The binder in this study covered a mixed surface of the transcriptional regulatory protein YedW, from the Patescibacteria group. Hydrophobic side chains from neighbouring helices formed the middle of the patch, while lysines, glutamates and polar loop residues lay around it. The binder was a helical minibinder of 81 residues.

Target sequence: MKEEKDKKVILIVEDELPLQKVLTEKLSHEGYLIIQAYNGKEGFDLALREKPDLILLDILMPVMDGGAMLEKLRADEWGKKAKVIIITNLADKEADNETKKYDVNDFLIKSDCKITDIVKKINETLKN

Starting binder sequence: MRRLTRRELRRLEREARRLFRRAARSSSGDEGADLFLKGSALVSIALRQAARTDAFDERTKEDLLEAFDEAVEAYLRRLRR

The two are predicted to dock like this:
């Protein structure tokens, strides 16, 4: 296995602590280096500072929501090219309409996907 | 999302708890994770709806979060083995 500096870095932005733990443990087990953020403001600051290879973002967070984070990210020179996969537990049209105006690599619904689907999508996105 | 009634929110809570118990007993780590993801989605819906209304009291919210945390700890123990 390659040294830590060759590992891909994923920033997980998720305000539900138990879900954050599960995603972190699963993706760490798959060989990724994980950075954790628990709200949109923290996620934005860490994204620009750490410049992760991929951002896994929950768009519906109560404080600074993920949509606001993504909008600010896409206004930044590095951030407009950053790889983003949105995960969410909503399929309603309001959430879909807001997220569709942002340039993201993929959009996954938690209740409809398997953990292996999340891992597979991350692998596919990082190969490009 | 449409506003859910108190009865519908309690149904989501019960279903999430069922999924978490199944995840904790699963012999497959990936199957357990899948059940946990589905339960997590239901918890998120229930909590967001409760924040928009007075559908859950504080005790019910605490109990749901406790069940969620217990399921995560059971899952993490399997991953660390």

Nothing here was measured: the structures were computed, and each change in binding reflects how a structure prediction model rated that variant's interface.

At the start, the binder's second helix lay against target Ile115 and the residues just before it, while its third helix ran along target Pro18, Lys21, Val22 and Glu25. Each variant was built on, and compared with, the best design up to that point, called the parent sequence.

The first variant was D34Q+L76N. Binder Asp34, in the second helix, rested against target Lys114 and hydrogen-bonded to the backbone of Ile115, while Leu76, in the third, lay on target Lys21 and Glu25. The pair was predicted to be harmful. No reliable binding pose emerged, so the new contacts were unknown. Losing either the carboxylate or the leucine's nonpolar surface could have been responsible.

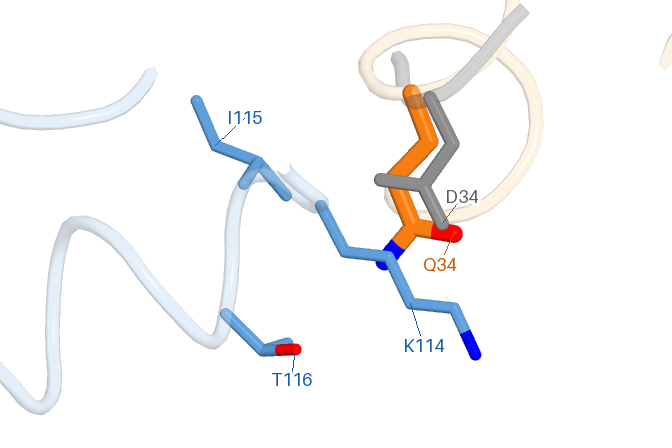
The D34Q site near target Lys114, Ile115 and Thr116, with the old side chain in gray, the new one in orange and target residues in blue. Dashes in these pictures mark polar contacts in a single prediction; the text goes by what most predictions agree on, which may be fewer bonds.

D34I changed only the aspartate that touched target Lys114 and Ile115. Predicted binding was weaker, again without a trustworthy pose. Isoleucine has no side-chain oxygen to accept a backbone hydrogen bond and no charge to complement a lysine, which probably explains the loss.

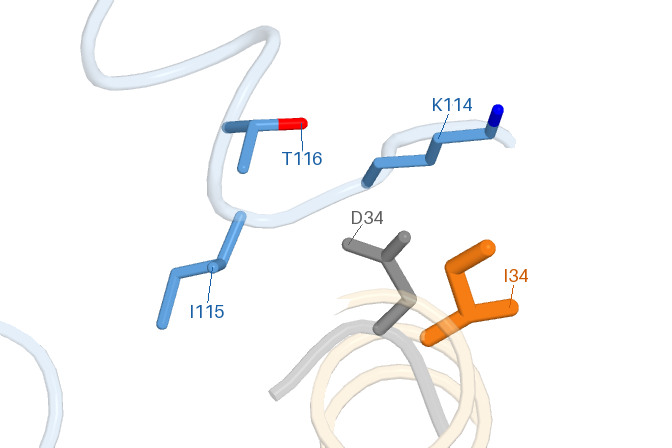
Binder substitution D34I beside target Lys114, Ile115 and Thr116.

D34A+Y75Q trimmed the same aspartate to a methyl group and replaced Tyr75, a third-helix residue lying on target Val22. This variant underperformed in silico and could not be placed with confidence. It gave up both a hydrogen-bond acceptor and an aromatic cover for the valine, and their costs could not be separated.

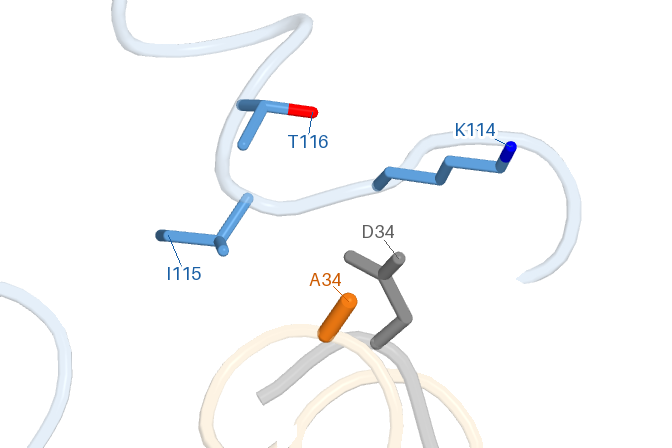
The D34A position with target Lys114, Ile115 and Thr116.

In D34N+V72I+L79A, the aspartate became its neutral amide. The other two sites were in the third helix, where Val72 nestled among target Pro18, Lys21 and Val22, and Leu79 touched Glu25. The combination was predicted to diminish binding, and its pose was uncertain. All four replacements of Asp34 had removed the negative charge, suggesting that it mattered, although only D34I had been tested alone. The starting design remained the parent sequence.

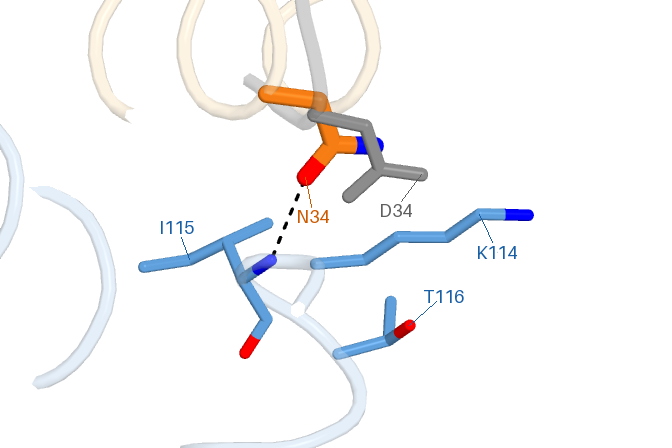
D34N shown against target Lys114, Ile115 and Thr116.

I45N+F68Y altered second-helix Ile45, which grazed target Asn89, and third-helix Phe68, which lay against target Glu16 and Pro18. The substitutions were predicted to be harmless but brought no gain, and were not kept. Asn45 stayed at the margin, while Tyr68 kept the ring on Pro18 and hydrogen-bonded to Glu16. A new hydrogen bond need not pay off, since both partners must shed water to form it.

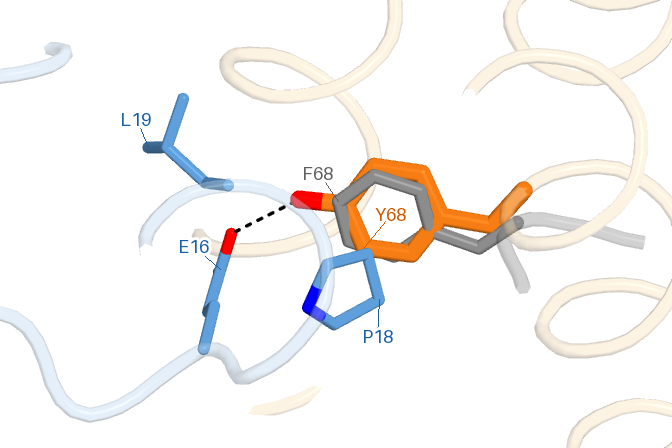
F68Y and the nearby target residues Glu16, Pro18 and Leu19.

S28D+R59K+L65F involved one loop residue and two third-helix residues of the binder, none in steady contact with the target. Predicted binding was about the same, and the parent sequence stayed. The variant's pose was unreliable, so the tie said little about these positions.

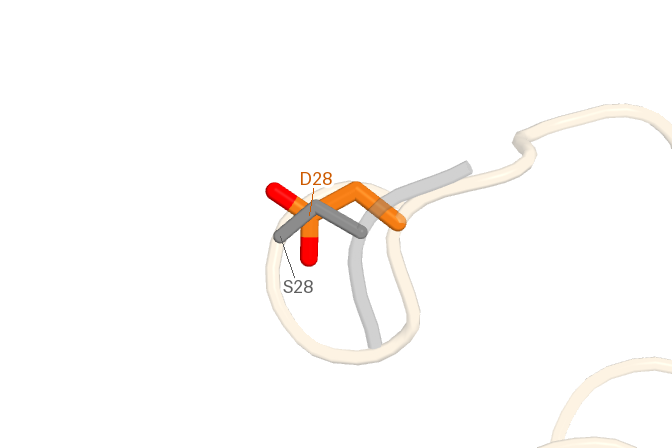
The S28D site, with no target residue close enough to draw.

Q49R+L65Y+F68Y revisited Phe68, on target Glu16 and Pro18, together with Gln49 in the second helix and Leu65, neither of which had a lasting contact. This variant outperformed the parent sequence in silico and replaced it. Tyr68 again hydrogen-bonded to Glu16, whereas Arg49 and Tyr65 made no steady contact.

Elsewhere, binder Lys38 gained a hydrogen bond to the backbone of target Ser111, Ile45 settled on target Asn89, and Arg48 formed a salt bridge with target Asp15. Binder Ser44 and Glu73 lost their bonds to target Glu16 and Lys21, respectively. The gain may have come from a small resettling of the interface, and no single substitution could be credited.

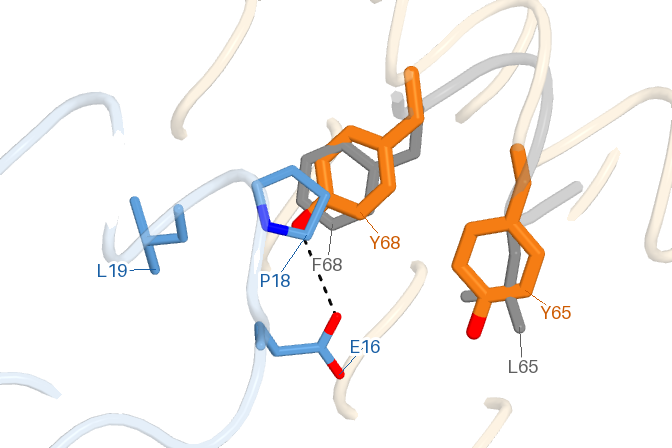
F68Y and L65Y in the vicinity of target Glu16, Pro18 and Leu19.

R80K exchanged one positive residue for another near the binder's C-terminus, where Arg80 only brushed target Glu25. It left predicted binding essentially unchanged and was not adopted. Lys80 had no steady partner, and the faint contact it gave up had presumably been worth little.

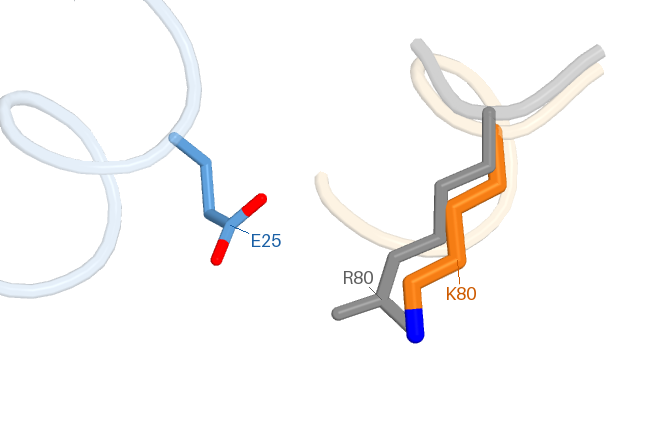
Binder substitution R80K near target Glu25.

K38R+A41V enlarged two second-helix residues: Lys38, bonded to the backbone of target Ser111, and Ala41, tucked against target Lys110 and Ser111. Together they were predicted to be harmful. Arg38 lost steady contact, and binder Tyr75 came away from target Lys26, although Val41 added a contact with target Asn89. The branched valine may have crowded a close approach, but the lost hydrogen bond was another possible cause.

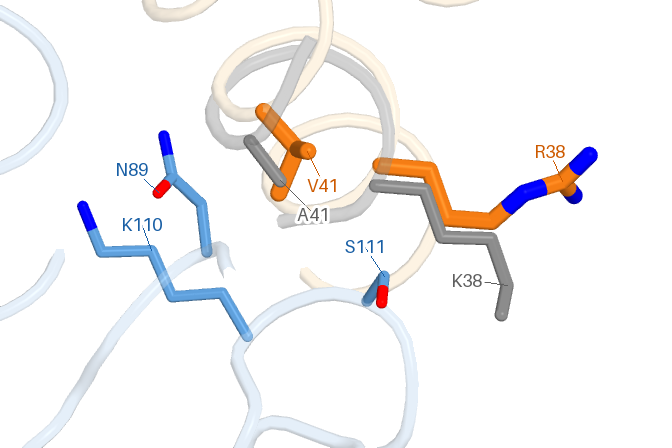
A41V and K38R with target Asn89, Lys110 and Ser111.

G29P replaced a glycine at the start of the binder's second helix that had no regular contact with the target. It was predicted to boost binding and was carried forward. Pro29 also stayed clear of the target, but binder Tyr65 now hydrogen-bonded to target Glu16 and lay on Pro18. Binder Ile45 left target Asn89, and Arg48 lost both a salt bridge with target Asp58 and an unfavorable closeness to Lys110. Proline suits the first turn of a helix, and it may have steadied the segment carrying Asp30 and Asp34.

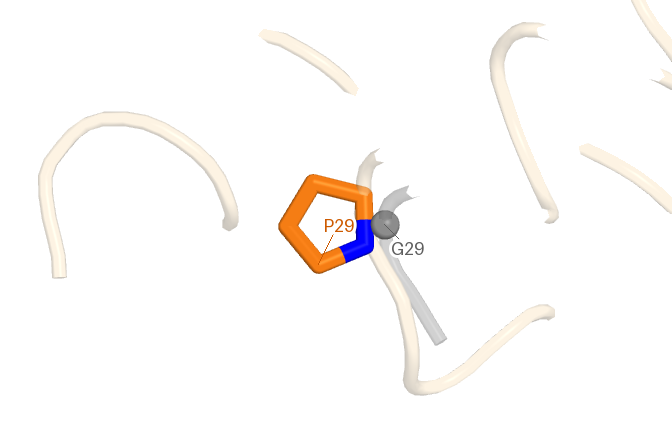
The G29P site, where no target residue lies near enough to be shown.

K38R+D69R placed arginines at Lys38, still bonded to the backbone of target Ser111, and at third-helix Asp69, which now only skimmed target Pro18. Predicted binding fell. Arg38 merely grazed Ser111, and Arg69 found no stable partner. Binder Ser40 and Tyr68 gained hydrogen bonds to target Glu16, while Tyr65 lost its hold on Glu16 and Pro18. Asp69 had paired with target Lys21 in the starting design, so a positive charge there may have been unwelcome.

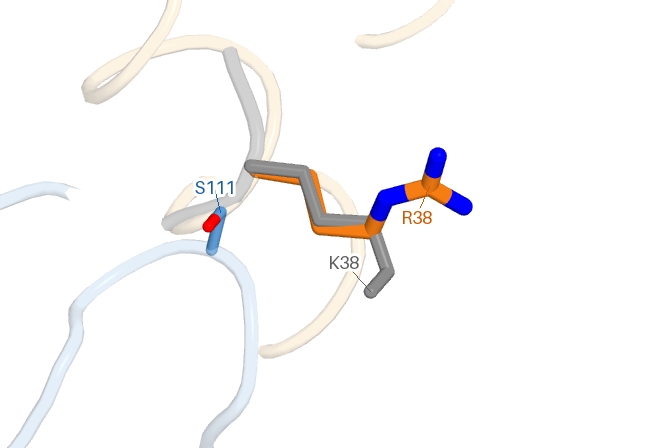
K38R next to target Ser111.

E13I+K38R combined the same change at the Ser111-bonded lysine with one at Glu13, a first-helix residue without steady target contact. Predicted binding was stronger, and this became the parent sequence. Ile13 remained off the interface, and Arg38 leaned on Ser111 without the hydrogen bond. Binder Ala41 and Ile45 regained contact with target Lys110 and Asn89, respectively, and Arg49 bonded to the backbone of target Ala91. K38R had now appeared in one gain and two losses, so its companions probably mattered, and that backbone bond seemed dispensable.

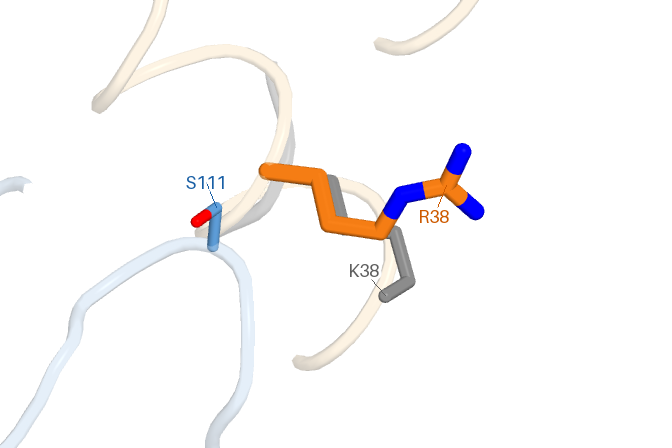
Target Ser111 and the binder's K38R substitution.

D69R was then tried alone, at the aspartate that lightly touched target Pro18. It was predicted to diminish binding. Arg69 made no lasting contact, and although binder Tyr68 gained a bond to target Glu16, Tyr65 lost one. The contacts of Ile45 and Arg49 with target Asn89 and Ala91 also disappeared. Repulsion from target Lys21 would fit both variants containing D69R.

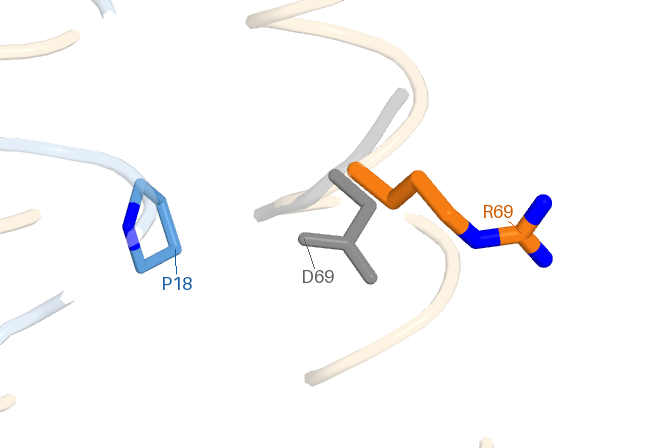
D69R in relation to target Pro18.

V72I+R80E added a methyl group to Val72, seated among target Pro18, Lys21 and Val22, and reversed the charge of Arg80, which had no steady contact in this parent sequence. The variant underperformed badly in silico and yielded no dependable pose. Isoleucine may have overfilled a snug site, or Glu80 may have repelled target Glu25. Neither was tested alone.

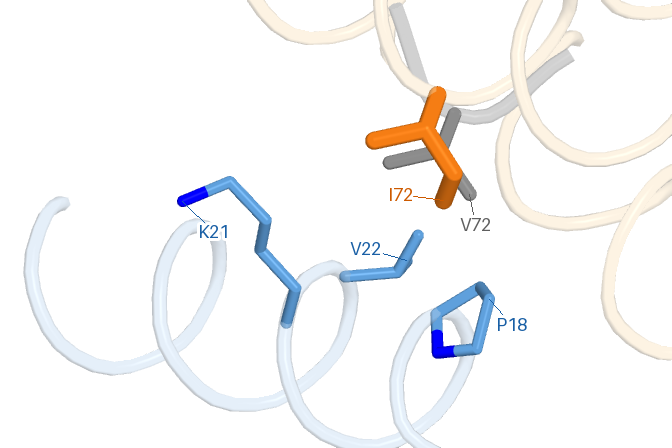
V72I among target Pro18, Lys21 and Val22.

A23G+V43Y changed first-helix Ala23, which lay off the interface, and second-helix Val43, which just reached target Glu16. The pair was predicted to be helpful and was retained. Gly23 made no steady contact, but Tyr43 lay against Glu16. Binder Ser40 gained hydrogen bonds to target Glu16 and Lys110, and Tyr68 gained one to Glu16. Meanwhile, binder Phe36 left target Pro18 and Leu19, and Ala41 left Lys110. The larger ring may have helped enclose a polar network around Glu16, though a contribution from A23G could not be excluded.

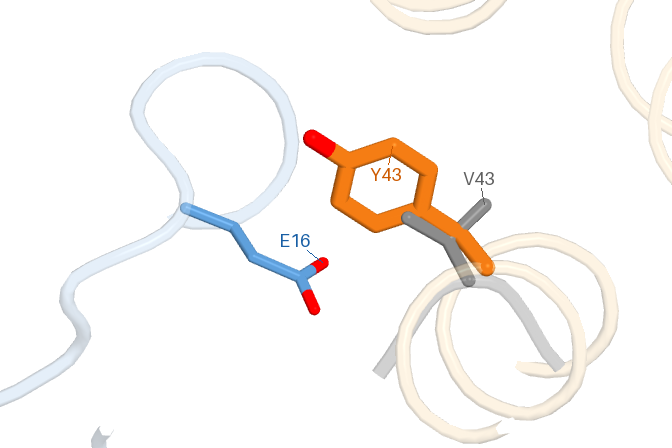
V43Y alongside target Glu16.

S40N+D69I replaced Ser40, which bridged target Glu16 and Lys110 and touched Leu19, and Asp69, which now lay on target Pro18 and formed a salt bridge with Lys21. Predicted binding was much weaker. Asn40 and Ile69 kept only the nonpolar contacts, with Leu19 and Pro18, and binder Tyr68 no longer packed against Glu16. Losing polar bonds at both sites was the likely cause, in unknown proportions.

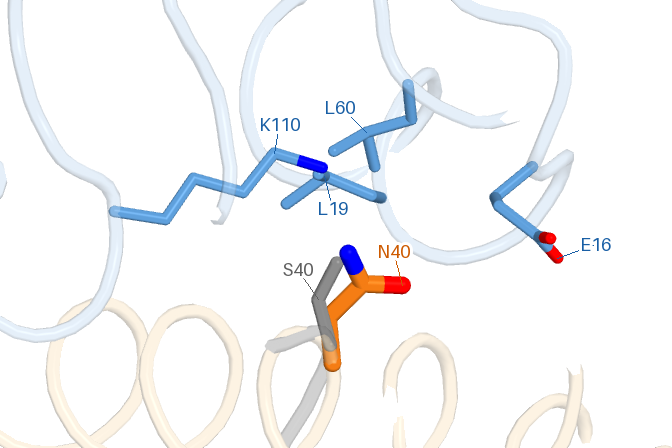
S40N surrounded by target Glu16, Leu19, Leu60 and Lys110.

The best design overall therefore carried E13I+A23G+G29P+K38R+V43Y+Q49R+L65Y+F68Y. It far outperformed the starting design in silico, and its interface was modelled with confidence.

Final binder sequence: MRRLTRRELRRLIREARRLFRRGARSSSPDEGADLFLRGSALYSIALRRAARTDAFDERTKEDLYEAYDEAVEAYLRRLRR

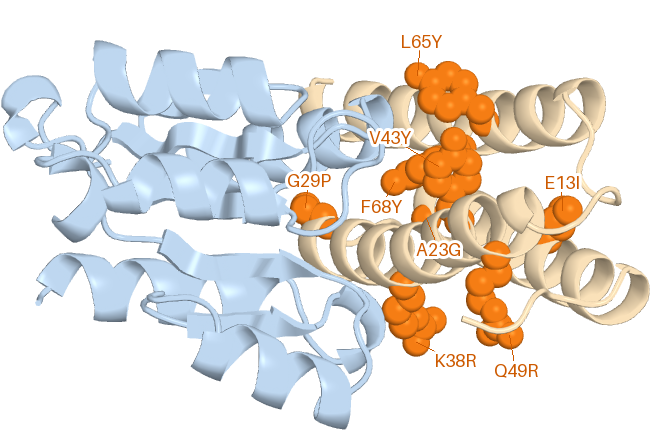
The final complex, with the target in pale blue, the binder in pale orange and side chains that differ from the start as orange spheres.

Against this target, the predictions favored a nonpolar centre bordered by matched charges. Binder Ala33 and Leu37 covered target Ile115, while Phe36, Val72 and Tyr75 covered Val22, and Leu76 lay along Lys21 and Glu25. Acidic side chains faced the target's lysines: Asp30 at Lys26, Asp69 and Glu73 at Lys21, and Asp34 beside Lys114 and the Ile115 backbone. Binder Arg80 complemented target Glu25. Around target Glu16 and Pro18, the favored arrangement was a small hydroxyl at binder position 40 with tyrosines at 43, 65 and 68. Proline at position 29 was predicted to help without touching the target.

The clearest things to avoid, according to the predictions, were a hydrophobic replacement for binder Asp34 and a positive charge at position 69. Larger side chains at 40, 41 and 72, loss of the acid at 69 to isoleucine, and an acid at 80 also warranted caution, though each was seen only in combination with other substitutions.